# Substitutions in an antibody Fv against a CENP-V/GFA domain-containing protein

The target was a CENP-V/GFA domain-containing protein from Ascomycota.

Target sequence: MAKGSCMCGQIGYEYTGEPATTALCHCTDCQKWTGAAYTSNVVVPRTSFKVTKGSPKDYDAVGASGKINKHWFCGTCGSSLYTELEIMPDVTCVKSGGLDGGAANHDIKVEVG

Starting Fv, with the heavy chain (HC) and light chain (LC) each numbered sequentially: VH: QVQLQESGPGLVKPSETLSLTCTVSGFSVSGNDLHWVRQAPGKGLEWLGVIRSSGRTTYNTPFTSRLTISVDTSKNQFSLKLSSVTAADTAVYYCARELDFYLDHWGQGTLVTVSS VL: EIVLTQSPDFQSVTPKEKVTITCRASQSVFSLVHWYQQKPDQSPKLLIKHAKELASGIPSRFSGSGSGTDFTLTINSLEAEDAATYYCQQSLYSPRTFGQGTKLEIK

Structure prediction before any mutation:
């Protein structure tokens, strides 16, 4: 069981089990969305992930191919929480910086972007 | 119309550097992820590497010490240099563009033979 | 490195029959598998993207399925022009890798 939240605490979420993989994403959408040089992600089965507190807002980014990457964030504090990619419908990409204990606790197995 | 075309010498001597250029049209090398793939005669496809729109490169493990992929934005070209070639580097070399994780357009390929 | 193992390596097929080619990944690549068709003396051509989505201009007799480690390319009613070598490719892990290829010939 791993838990996370937005900066202001209004949104809480969790996932169970081990991540399917962990990844850094260097794409420009990740850079613009977070203001960081890349995103750090814990990729989990979508059935293992749930929002436990509050209601995040969403934004659909459209890639060059027309595929949607749905970005979930806190509407109050702006924290980036997780994404749902149309090309990977069975998983949720959790932004590890929002997890309790922070991003440093996850070995990276994949780099993309 | 998106097009890619490989060019360069068809014959390279062992121990020398293989140098190829991919000229593209219908899109800019800036802002795109660009790949090199090769195929030895009668064999399968082997991925060599990519240059990302950011300029970041990633190479297949056996080639990390010998391979350089670069772009020339003024000519709308990207290139491959493979040093210290042997007969094992004889292959058809393809350039290709990535869109959303797949290679959507490929060049026609150019055969490079490594022979003394 | 992710190994993609295709089956069969070679198949001689009668026109109008259904053909199934499999691709197995050594670990999960989710749906980031793509299929390419290569006719003799031609460059590869994208056929299926993201495991199951047809590329532009590809006839509907082609279909793809699978996720995780097991993927399938199906040609529901083989045409003569489908004689080619077919490759799967995974694009999640570096290095990108291809299957060894499956050559289809017409009887």
């Amino acid at each position: 069981m791993a838990k996370g939240s937005c900066m202001c605490g209004q949104i809480g979420y969790e996932y169970t089990g081990e991540p399917a993989t962990t990844a850094l994403c260097h794409c420009t959408d990740c850079q613009k969305w977070t203001g960081a040089a890349y995103t750090s992600n814990v990729v989990v089965p979508r059935t293992s992930f749930k929002v436990t507190k509050g209601s995040p807002k969403d934004y659909d980014a459209v890639g060059a191919s027309g595929k949607i990457n749905k970005h979930w964030f806190c509407g109050t504090c702006g924290s980036s929480l997780y994404t749902e990619l149309e090309i990977m419908p069975d998983v949720t990409c959790v932004k590890s910086g929002g997890l309790d204990g922070g991003a440093a606790n996850h070995d990276i197995k994949v780099e993309v972007g | 119309q998106v097009q890619l075309q490989e060019s360069g010498p068809g014959l390279v001597k062992p121990s020398e550097t293989l140098s190829l250029t991919c000229t593209v049209s219908g899109f800019s090398v800036s802002g795109n992820d660009l790949h090199w793939v090769r195929q030895a005669p009668g064999k399968g496809l082997e991925w060599l590497g990519v240059i990302r729109s950011s300029g970041r490169t990633t190479y297949n493990t056996p080639f990390t010490s010998r391979l350089t992929i670069s772009v020339d934005t003024s000519k709308n070209q990207f290139s491959l240099k493979l040093s210290s070639v042997t007969a094992a580097d004889t292959a058809v070399y393809y350039c290709a563009r990535e869109l959303d994780f797949y290679l959507d357009h490929w060049g026609q390929g150019t055969l490079v033979t490594v022979s003394s | 490195e992710i190994v993609l193992t295709q089956s069969p390596d070679f198949q001689s097929v009668t026109p109008k029959e259904k053909v199934t080619i499999t691709c197995r990944a050594s670990q999960s690549v989710f749906s980031l598998v793509h299929w390419y068709q290569q006719k003799p003396d031609q460059s590869p051509k994208l056929l299926i993207k993201h495991a199951k989505e047809l590329a532009s201009g590809i006839p509907s007799r082609f279909s793809g399925s699978g996720s995780g480690t097991d993927f399938t390319l199906t040609i529901n009613s083989l045409e003569a022009e489908d004689a080619a070598t077919y490759y799967c490719q995974q694009s999640l892990y570096s290095p990108r890798t291809f299957g060894q290829g499956t050559k289809l010939e017409i009887k």

All structures and binding effects described here came from computation, and none was measured.

## Trial 1: HC L99->S

When the binder carried HC L99->S, its predicted affinity for the target fell. In the starting design, which served as the first template, this CDR-H3 leucine lay against target loop residues A64 and S65. The serine variant could not be placed reliably, but its short, polar side chain probably covered this loop less well. Leucine was retained.

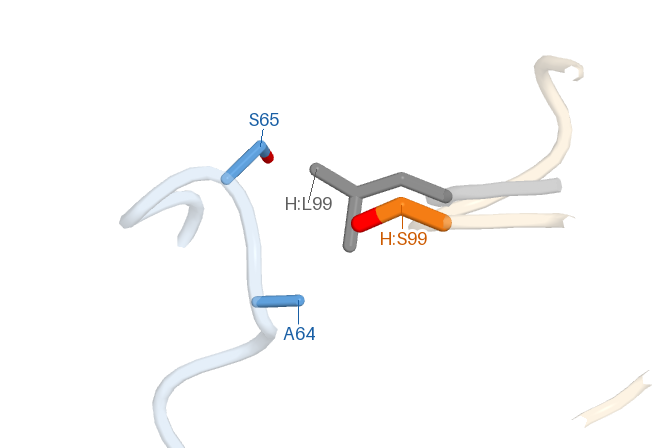
HC L99->S is shown near target A64 and S65, with the old side chain in gray, the new one in orange and target residues in blue. Each close-up shows one of several predicted models, with close polar atoms joined by dashes; the text counts only contacts that most of the models share.

## Trial 2: LC S31->Y

Carrying LC S31->Y, the binder was predicted to interact with the target far more weakly than the template did. The serine, in CDR-L1, had formed a hydrogen bond to the backbone of target I87. No dependable structure emerged for tyrosine. A position so close to the target backbone may have lacked room for an aromatic ring, and the substitution was dropped.

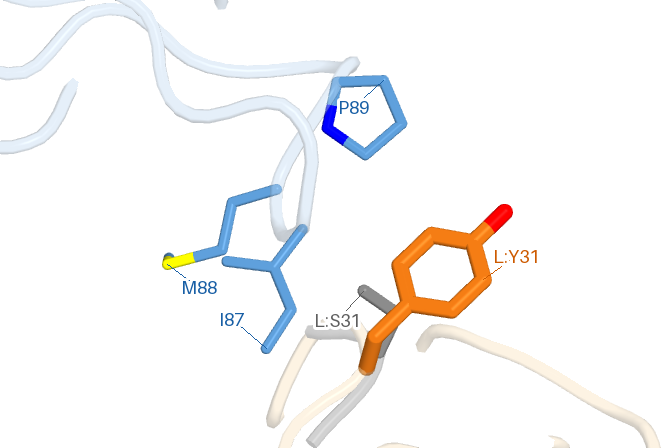
LC S31->Y is shown beside target I87, M88 and P89.

## Trial 3: LC H50->E

Predicted binding worsened with LC H50->E. This CDR-L2 histidine had rested against target I87, whereas the arrangement with glutamate was uncertain. A carboxylate is costly to remove from water and would plausibly be a poor neighbor for a nonpolar isoleucine. The template kept its histidine.

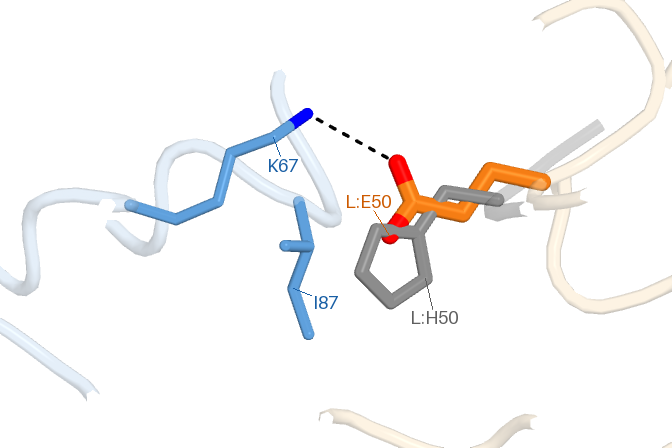
LC H50->E is drawn with target K67 and I87.

## Trial 4: LC Y93->K

Within the binder, LC Y93->K sharply decreased the computed affinity. The CDR-L3 tyrosine had packed against V110 in a target strand, and the lysine variant gave no trustworthy binding geometry. The likely cost was the exchange of a broad ring for a flexible, charged side chain beside a hydrophobic residue. The template was unchanged.

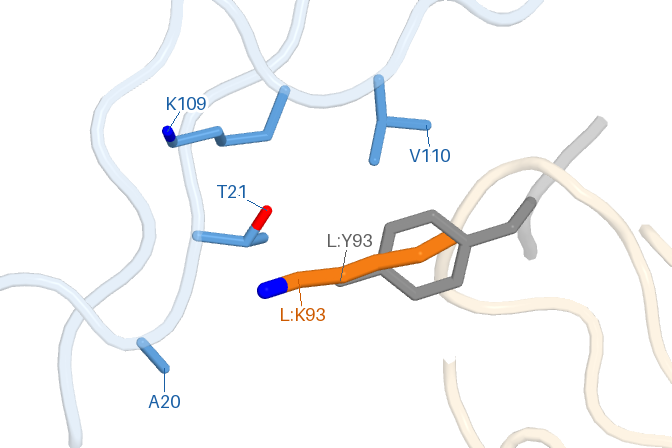
LC Y93->K appears alongside target A20, T21, K109 and V110.

## Trial 5: HC R52->Y

Following HC R52->Y, the complex was predicted to be more stable. Both arginine and tyrosine at this CDR-H2 position lay against target G113, but with tyrosine the nearby HC R56 also packed against target E111, already its salt-bridge partner. A flat ring may have suited the exposed backbone of a glycine, and removing a neighboring positive charge may have helped HC R56 settle. This variant became the template.

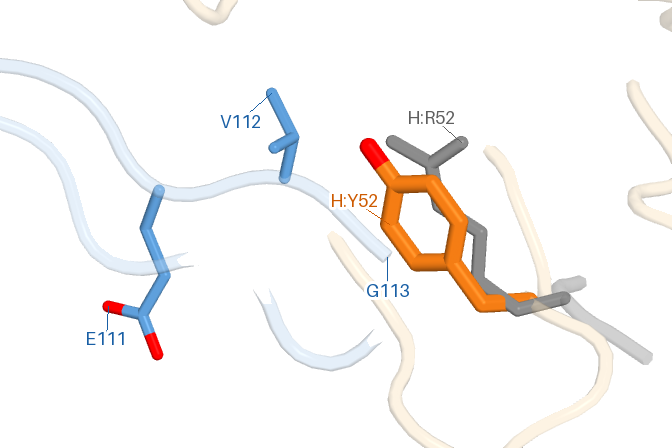
HC R52->Y is shown with target E111, V112 and G113.

## Trial 6: LC E53->Q

The binder was modified through LC E53->Q, and its expected affinity fell. The CDR-L2 glutamate had formed a salt bridge with K67 on a target strand. Glutamine still reached that lysine, but through a neutral hydrogen bond. Because the two side chains are similar in size, the loss suggested that the negative charge itself was useful. Glutamate was kept.

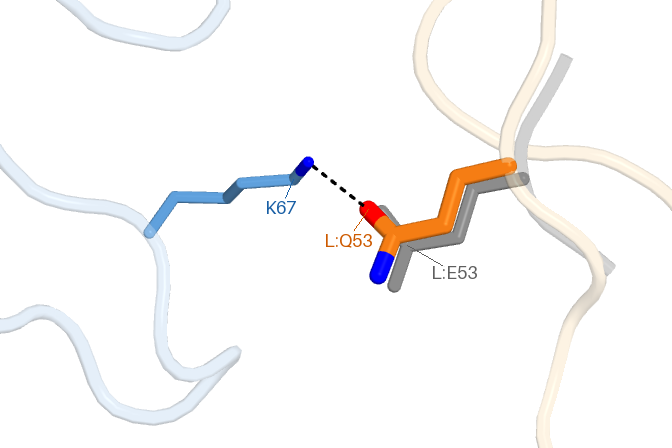
LC E53->Q is drawn next to target K67.

## Trial 7: HC L99->Y

When the binder carried HC L99->Y, its predicted affinity dropped steeply. In the current template the leucine contacted target A64, while the position of the tyrosine could not be established. Taken with the serine result, this suggested that the site preferred a medium-sized aliphatic side chain and tolerated added bulk even less than lost bulk. The substitution was not carried forward.

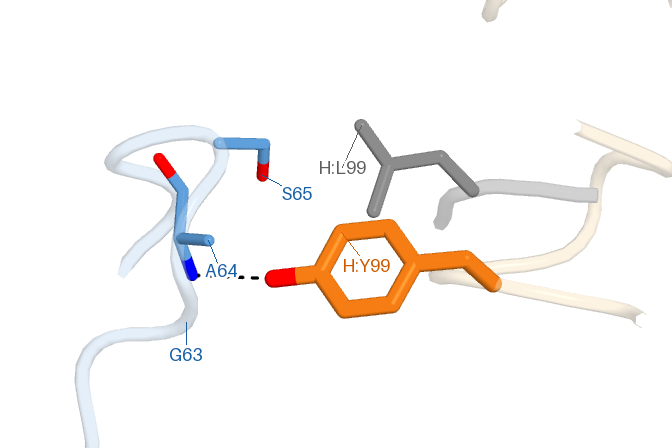
HC L99->Y appears beside target G63, A64 and S65.

## Trial 8: HC Y102->S

Carrying HC Y102->S, the binder formed a modelled interaction about as strong as that of the template. This CDR-H3 tyrosine had only grazed target S65, and serine made no persistent contact with the target. Packing was also lost between HC L99 and target A64 and between HC D100 and target S65, apparently at little net cost. With no clear gain, the template stayed as it was.

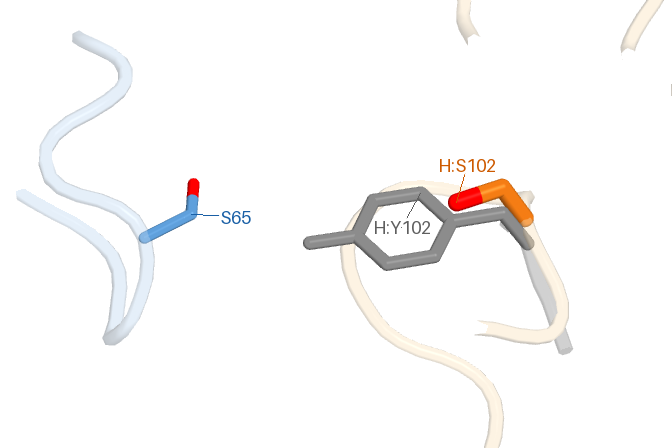
HC Y102->S is shown with target S65.

## Trial 9: LC F30->Y

Computed binding worsened greatly with LC F30->Y. The CDR-L1 phenylalanine had occupied a largely nonpolar patch formed by target A20, T21, M88 and V91. Tyrosine added only a hydroxyl group, yet the variant could not be modelled in a reliable bound position. The patch may have had neither space for the longer side chain nor a suitable partner for its polar tip. The substitution was discarded.

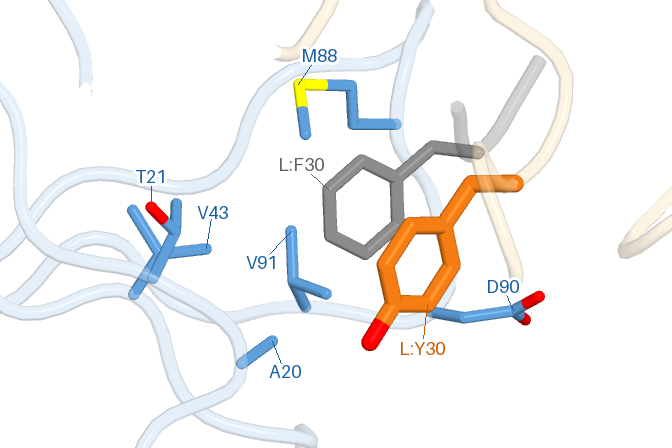
LC F30->Y is drawn among target A20, T21, V43, M88, D90 and V91.

## Trial 10: HC Y102->P

Within the binder, HC Y102->P did not appreciably alter the predicted affinity. The glancing contact between tyrosine and target S65 disappeared, and proline formed no lasting contact in its place. Since residues as different as serine and proline were both tolerated, this side chain probably contributed little to the interface. Tyrosine remained in the template.

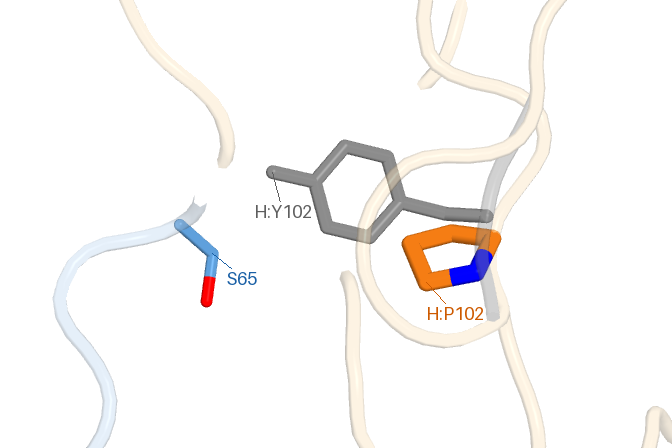
HC Y102->P appears with target S65.

## Trial 11: LC F30->L

Following LC F30->L, the modelled complex was more stable. Where phenylalanine had packed against target A20, T21, M88 and V91, leucine only brushed A20 and M88. Nearby, LC L32 gained packing against target M88, while HC L99 lost its packing with target A64 and HC D100 its packing with target S65.

These contacts did not readily explain the improvement. One possibility, consistent with the tyrosine result, was that the patch was crowded and a smaller nonpolar residue let CDR-L1 sit more comfortably. The variant, which also carried HC R52->Y, became the template.

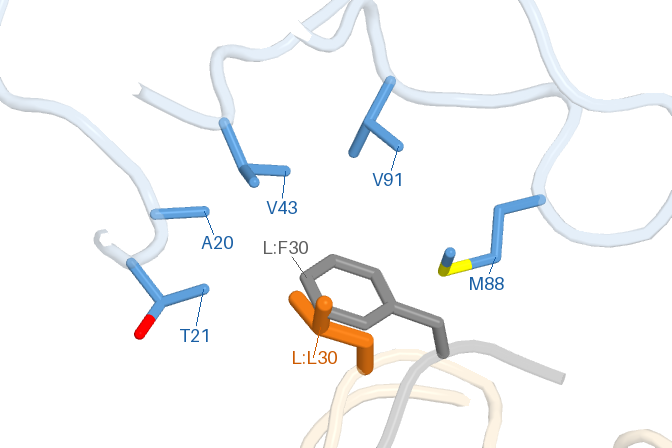
LC F30->L is shown among target A20, T21, V43, M88 and V91.

## Trial 12: LC H50->W

The binder was altered through LC H50->W, and its computed affinity fell. Tryptophan lay against target I87 as histidine had, but HC F101 in CDR-H3 lost its own contact with that residue. The larger ring may have displaced its heavy-chain neighbor from a surface they had shared. Histidine, compact and largely uncharged, was retained after outperforming both glutamate and tryptophan in the predictions.

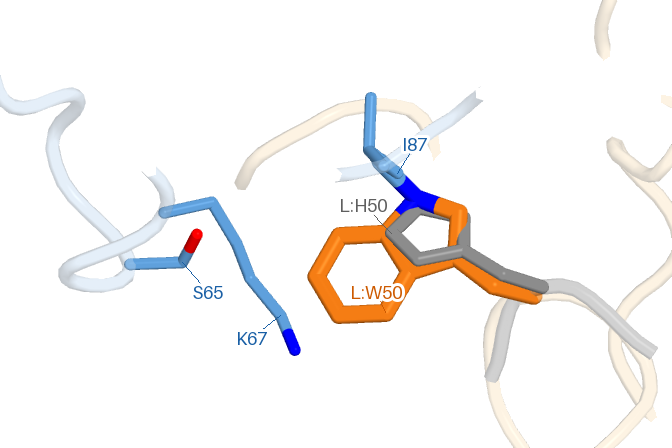
LC H50->W is drawn beside target S65, K67 and I87.

## Trial 13: LC L32->K

When the binder carried LC L32->K, its expected affinity fell by a wide margin. This CDR-L1 leucine had packed against target M88 since the adoption of LC F30->L. The lysine variant yielded no reliable structure, so its contacts were unknown, but a charged group beside the nonpolar methionine was probably unfavorable. The template kept leucine.

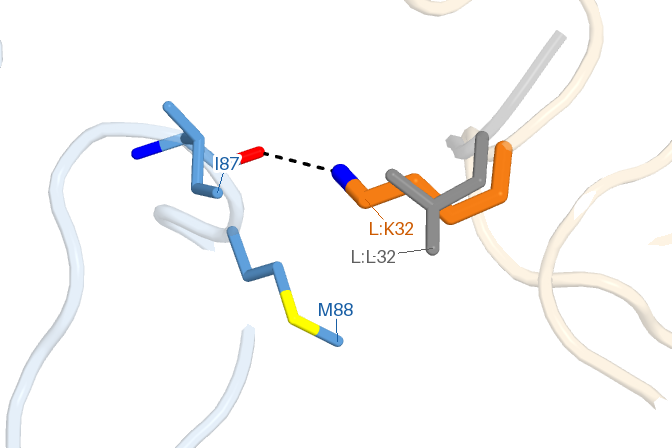
LC L32->K appears near target I87 and M88.

## Trial 14: LC S31->N

Carrying LC S31->N, the binder formed a stronger predicted interaction than the template did. The serine, hydrogen bonded in the starting design, by now made only marginal contact with target I87 and M88. Asparagine restored the hydrogen bond to the target I87 backbone and also packed against target M88. It appeared to supply enough extra reach without the bulk of tyrosine. The substitution joined HC R52->Y/LC F30->L in the template.

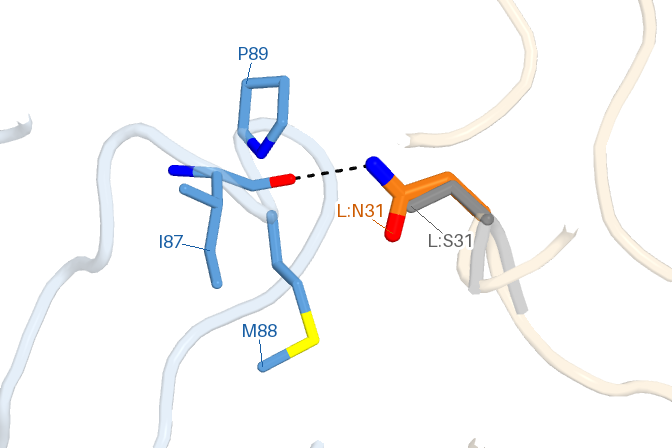
LC S31->N is shown alongside target I87, M88 and P89.

## Trial 15: HC R56->Q

Predicted binding worsened severely with HC R56->Q. The CDR-H2 arginine had packed against target H26 and E111, formed a salt bridge with the latter and donated a hydrogen bond to the backbone of target G113. Glutamine offered only packing with target H26 and a hydrogen bond to target E111.

Elsewhere, HC Y52 gained a hydrogen bond to the target E111 backbone and contact with target V112, while LC N31 lost its packing with target M88 and LC Y93 lost a hydrogen bond to target T21. The new contacts seemingly could not replace the charge and reach of arginine, which was kept.

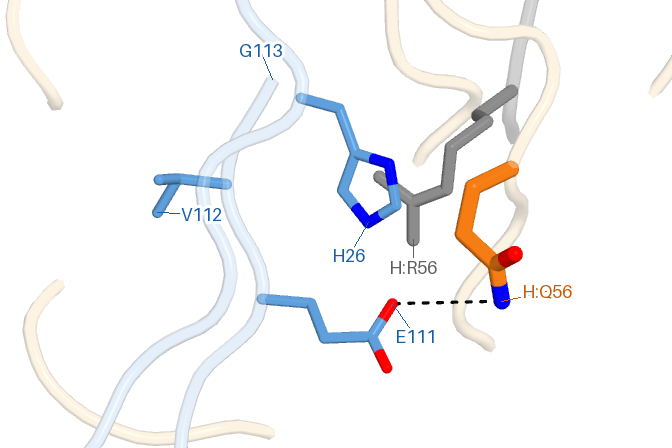
HC R56->Q is drawn with target H26, E111, V112 and G113.

## Trial 16: HC D100->N

Within the binder, HC D100->N greatly decreased the modelled affinity. The CDR-H3 aspartate had formed a hydrogen bond to target S65 and rested against target I87. Asparagine preserved the hydrogen bond but not the packing, and HC L99 also lost its packing with target S65. These modest shifts did not fully account for so large an effect. The negative charge may have mattered, although no salt bridge was seen for this residue. Aspartate stayed in the template.

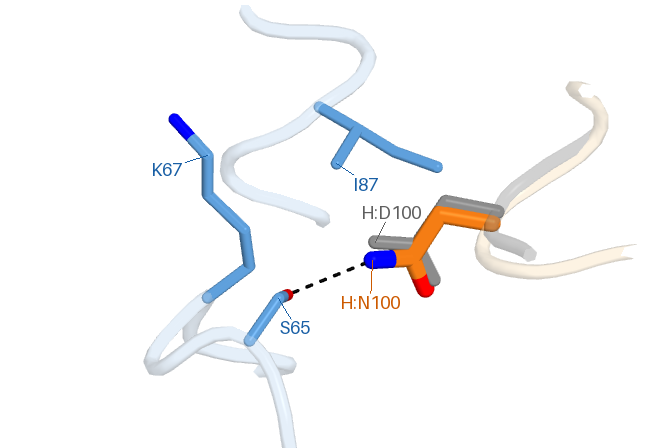
HC D100->N appears beside target S65, K67 and I87.

## Trial 17: LC Y93->A

Following LC Y93->A, the complex was computed to be less stable. In this template the tyrosine formed a hydrogen bond to target T21 and lay across target K109 and V110. Alanine scarcely reached target V110, and HC R56 lost its packing with target E111. Together with the lysine result, this pointed to a need for the surface of the ring and perhaps its hydroxyl group. The substitution was not adopted.

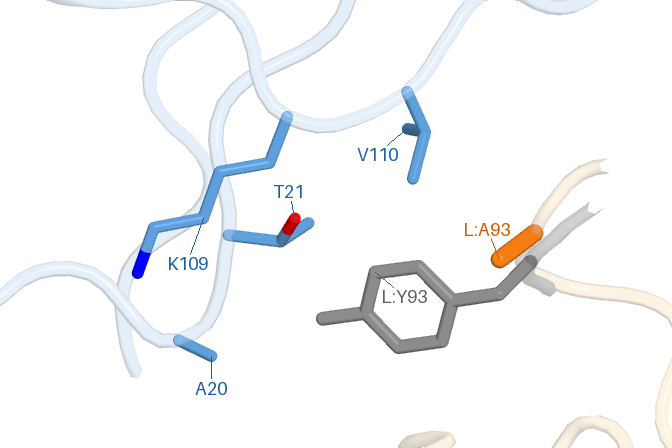
LC Y93->A is shown near target A20, T21, K109 and V110.

## Final design: HC R52->Y/LC F30->L/LC S31->N

The best design overall carried HC R52->Y/LC F30->L/LC S31->N. It was predicted to bind far better than the starting Fv, and its interface was modelled with confidence.

Final sequence: VH: QVQLQESGPGLVKPSETLSLTCTVSGFSVSGNDLHWVRQAPGKGLEWLGVIYSSGRTTYNTPFTSRLTISVDTSKNQFSLKLSSVTAADTAVYYCARELDFYLDHWGQGTLVTVSS VL: EIVLTQSPDFQSVTPKEKVTITCRASQSVLNLVHWYQQKPDQSPKLLIKHAKELASGIPSRFSGSGSGTDFTLTINSLEAEDAATYYCQQSLYSPRTFGQGTKLEIK

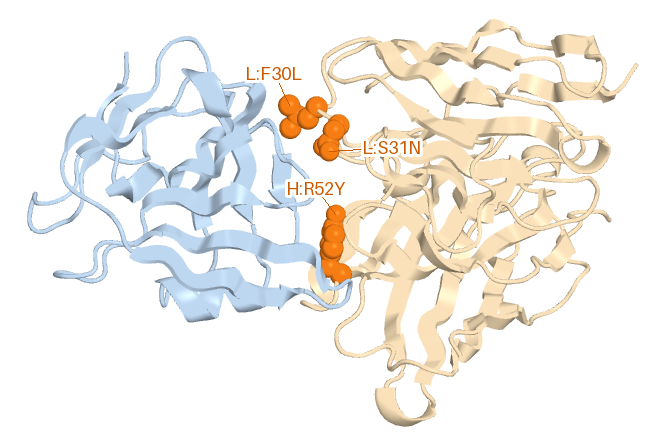
The whole final complex is shown with the target in pale blue, the binder in pale orange and the side chains that differ from the start as orange spheres.

## What the predictions favored

Both chains converged on the target loop bearing I87 and M88. There the predictions favored a compact hydrogen-bond donor at LC N31, a nonpolar side chain at LC L32 and a small ring at LC H50, which shared target I87 with HC F101 and HC D100. At the adjacent nonpolar patch, LC position 30 did better with leucine than with either aromatic residue tried. Around target S65 and K67, the preferred residues were the aliphatic HC L99 and the acidic HC D100 and LC E53.

Along target residues K109 to G113, the predictions favored arginine at HC position 56 to pair with target E111, tyrosine at HC position 52 against target G113, and tyrosine at LC position 93 to cover target V110 and reach target T21. HC S54, HC F101 and LC L92 also made contacts in the final model but were never varied, while HC position 102 tolerated both replacements.

On these predictions, the changes to avoid were neutralizing HC R56, HC D100 or LC E53, placing new charges against target I87, M88 or V110, and trimming HC L99 or LC Y93 to small residues. Larger aromatic side chains were likewise disfavored at HC position 99 and LC positions 30, 31 and 50, where a good fit appeared to matter more than added surface.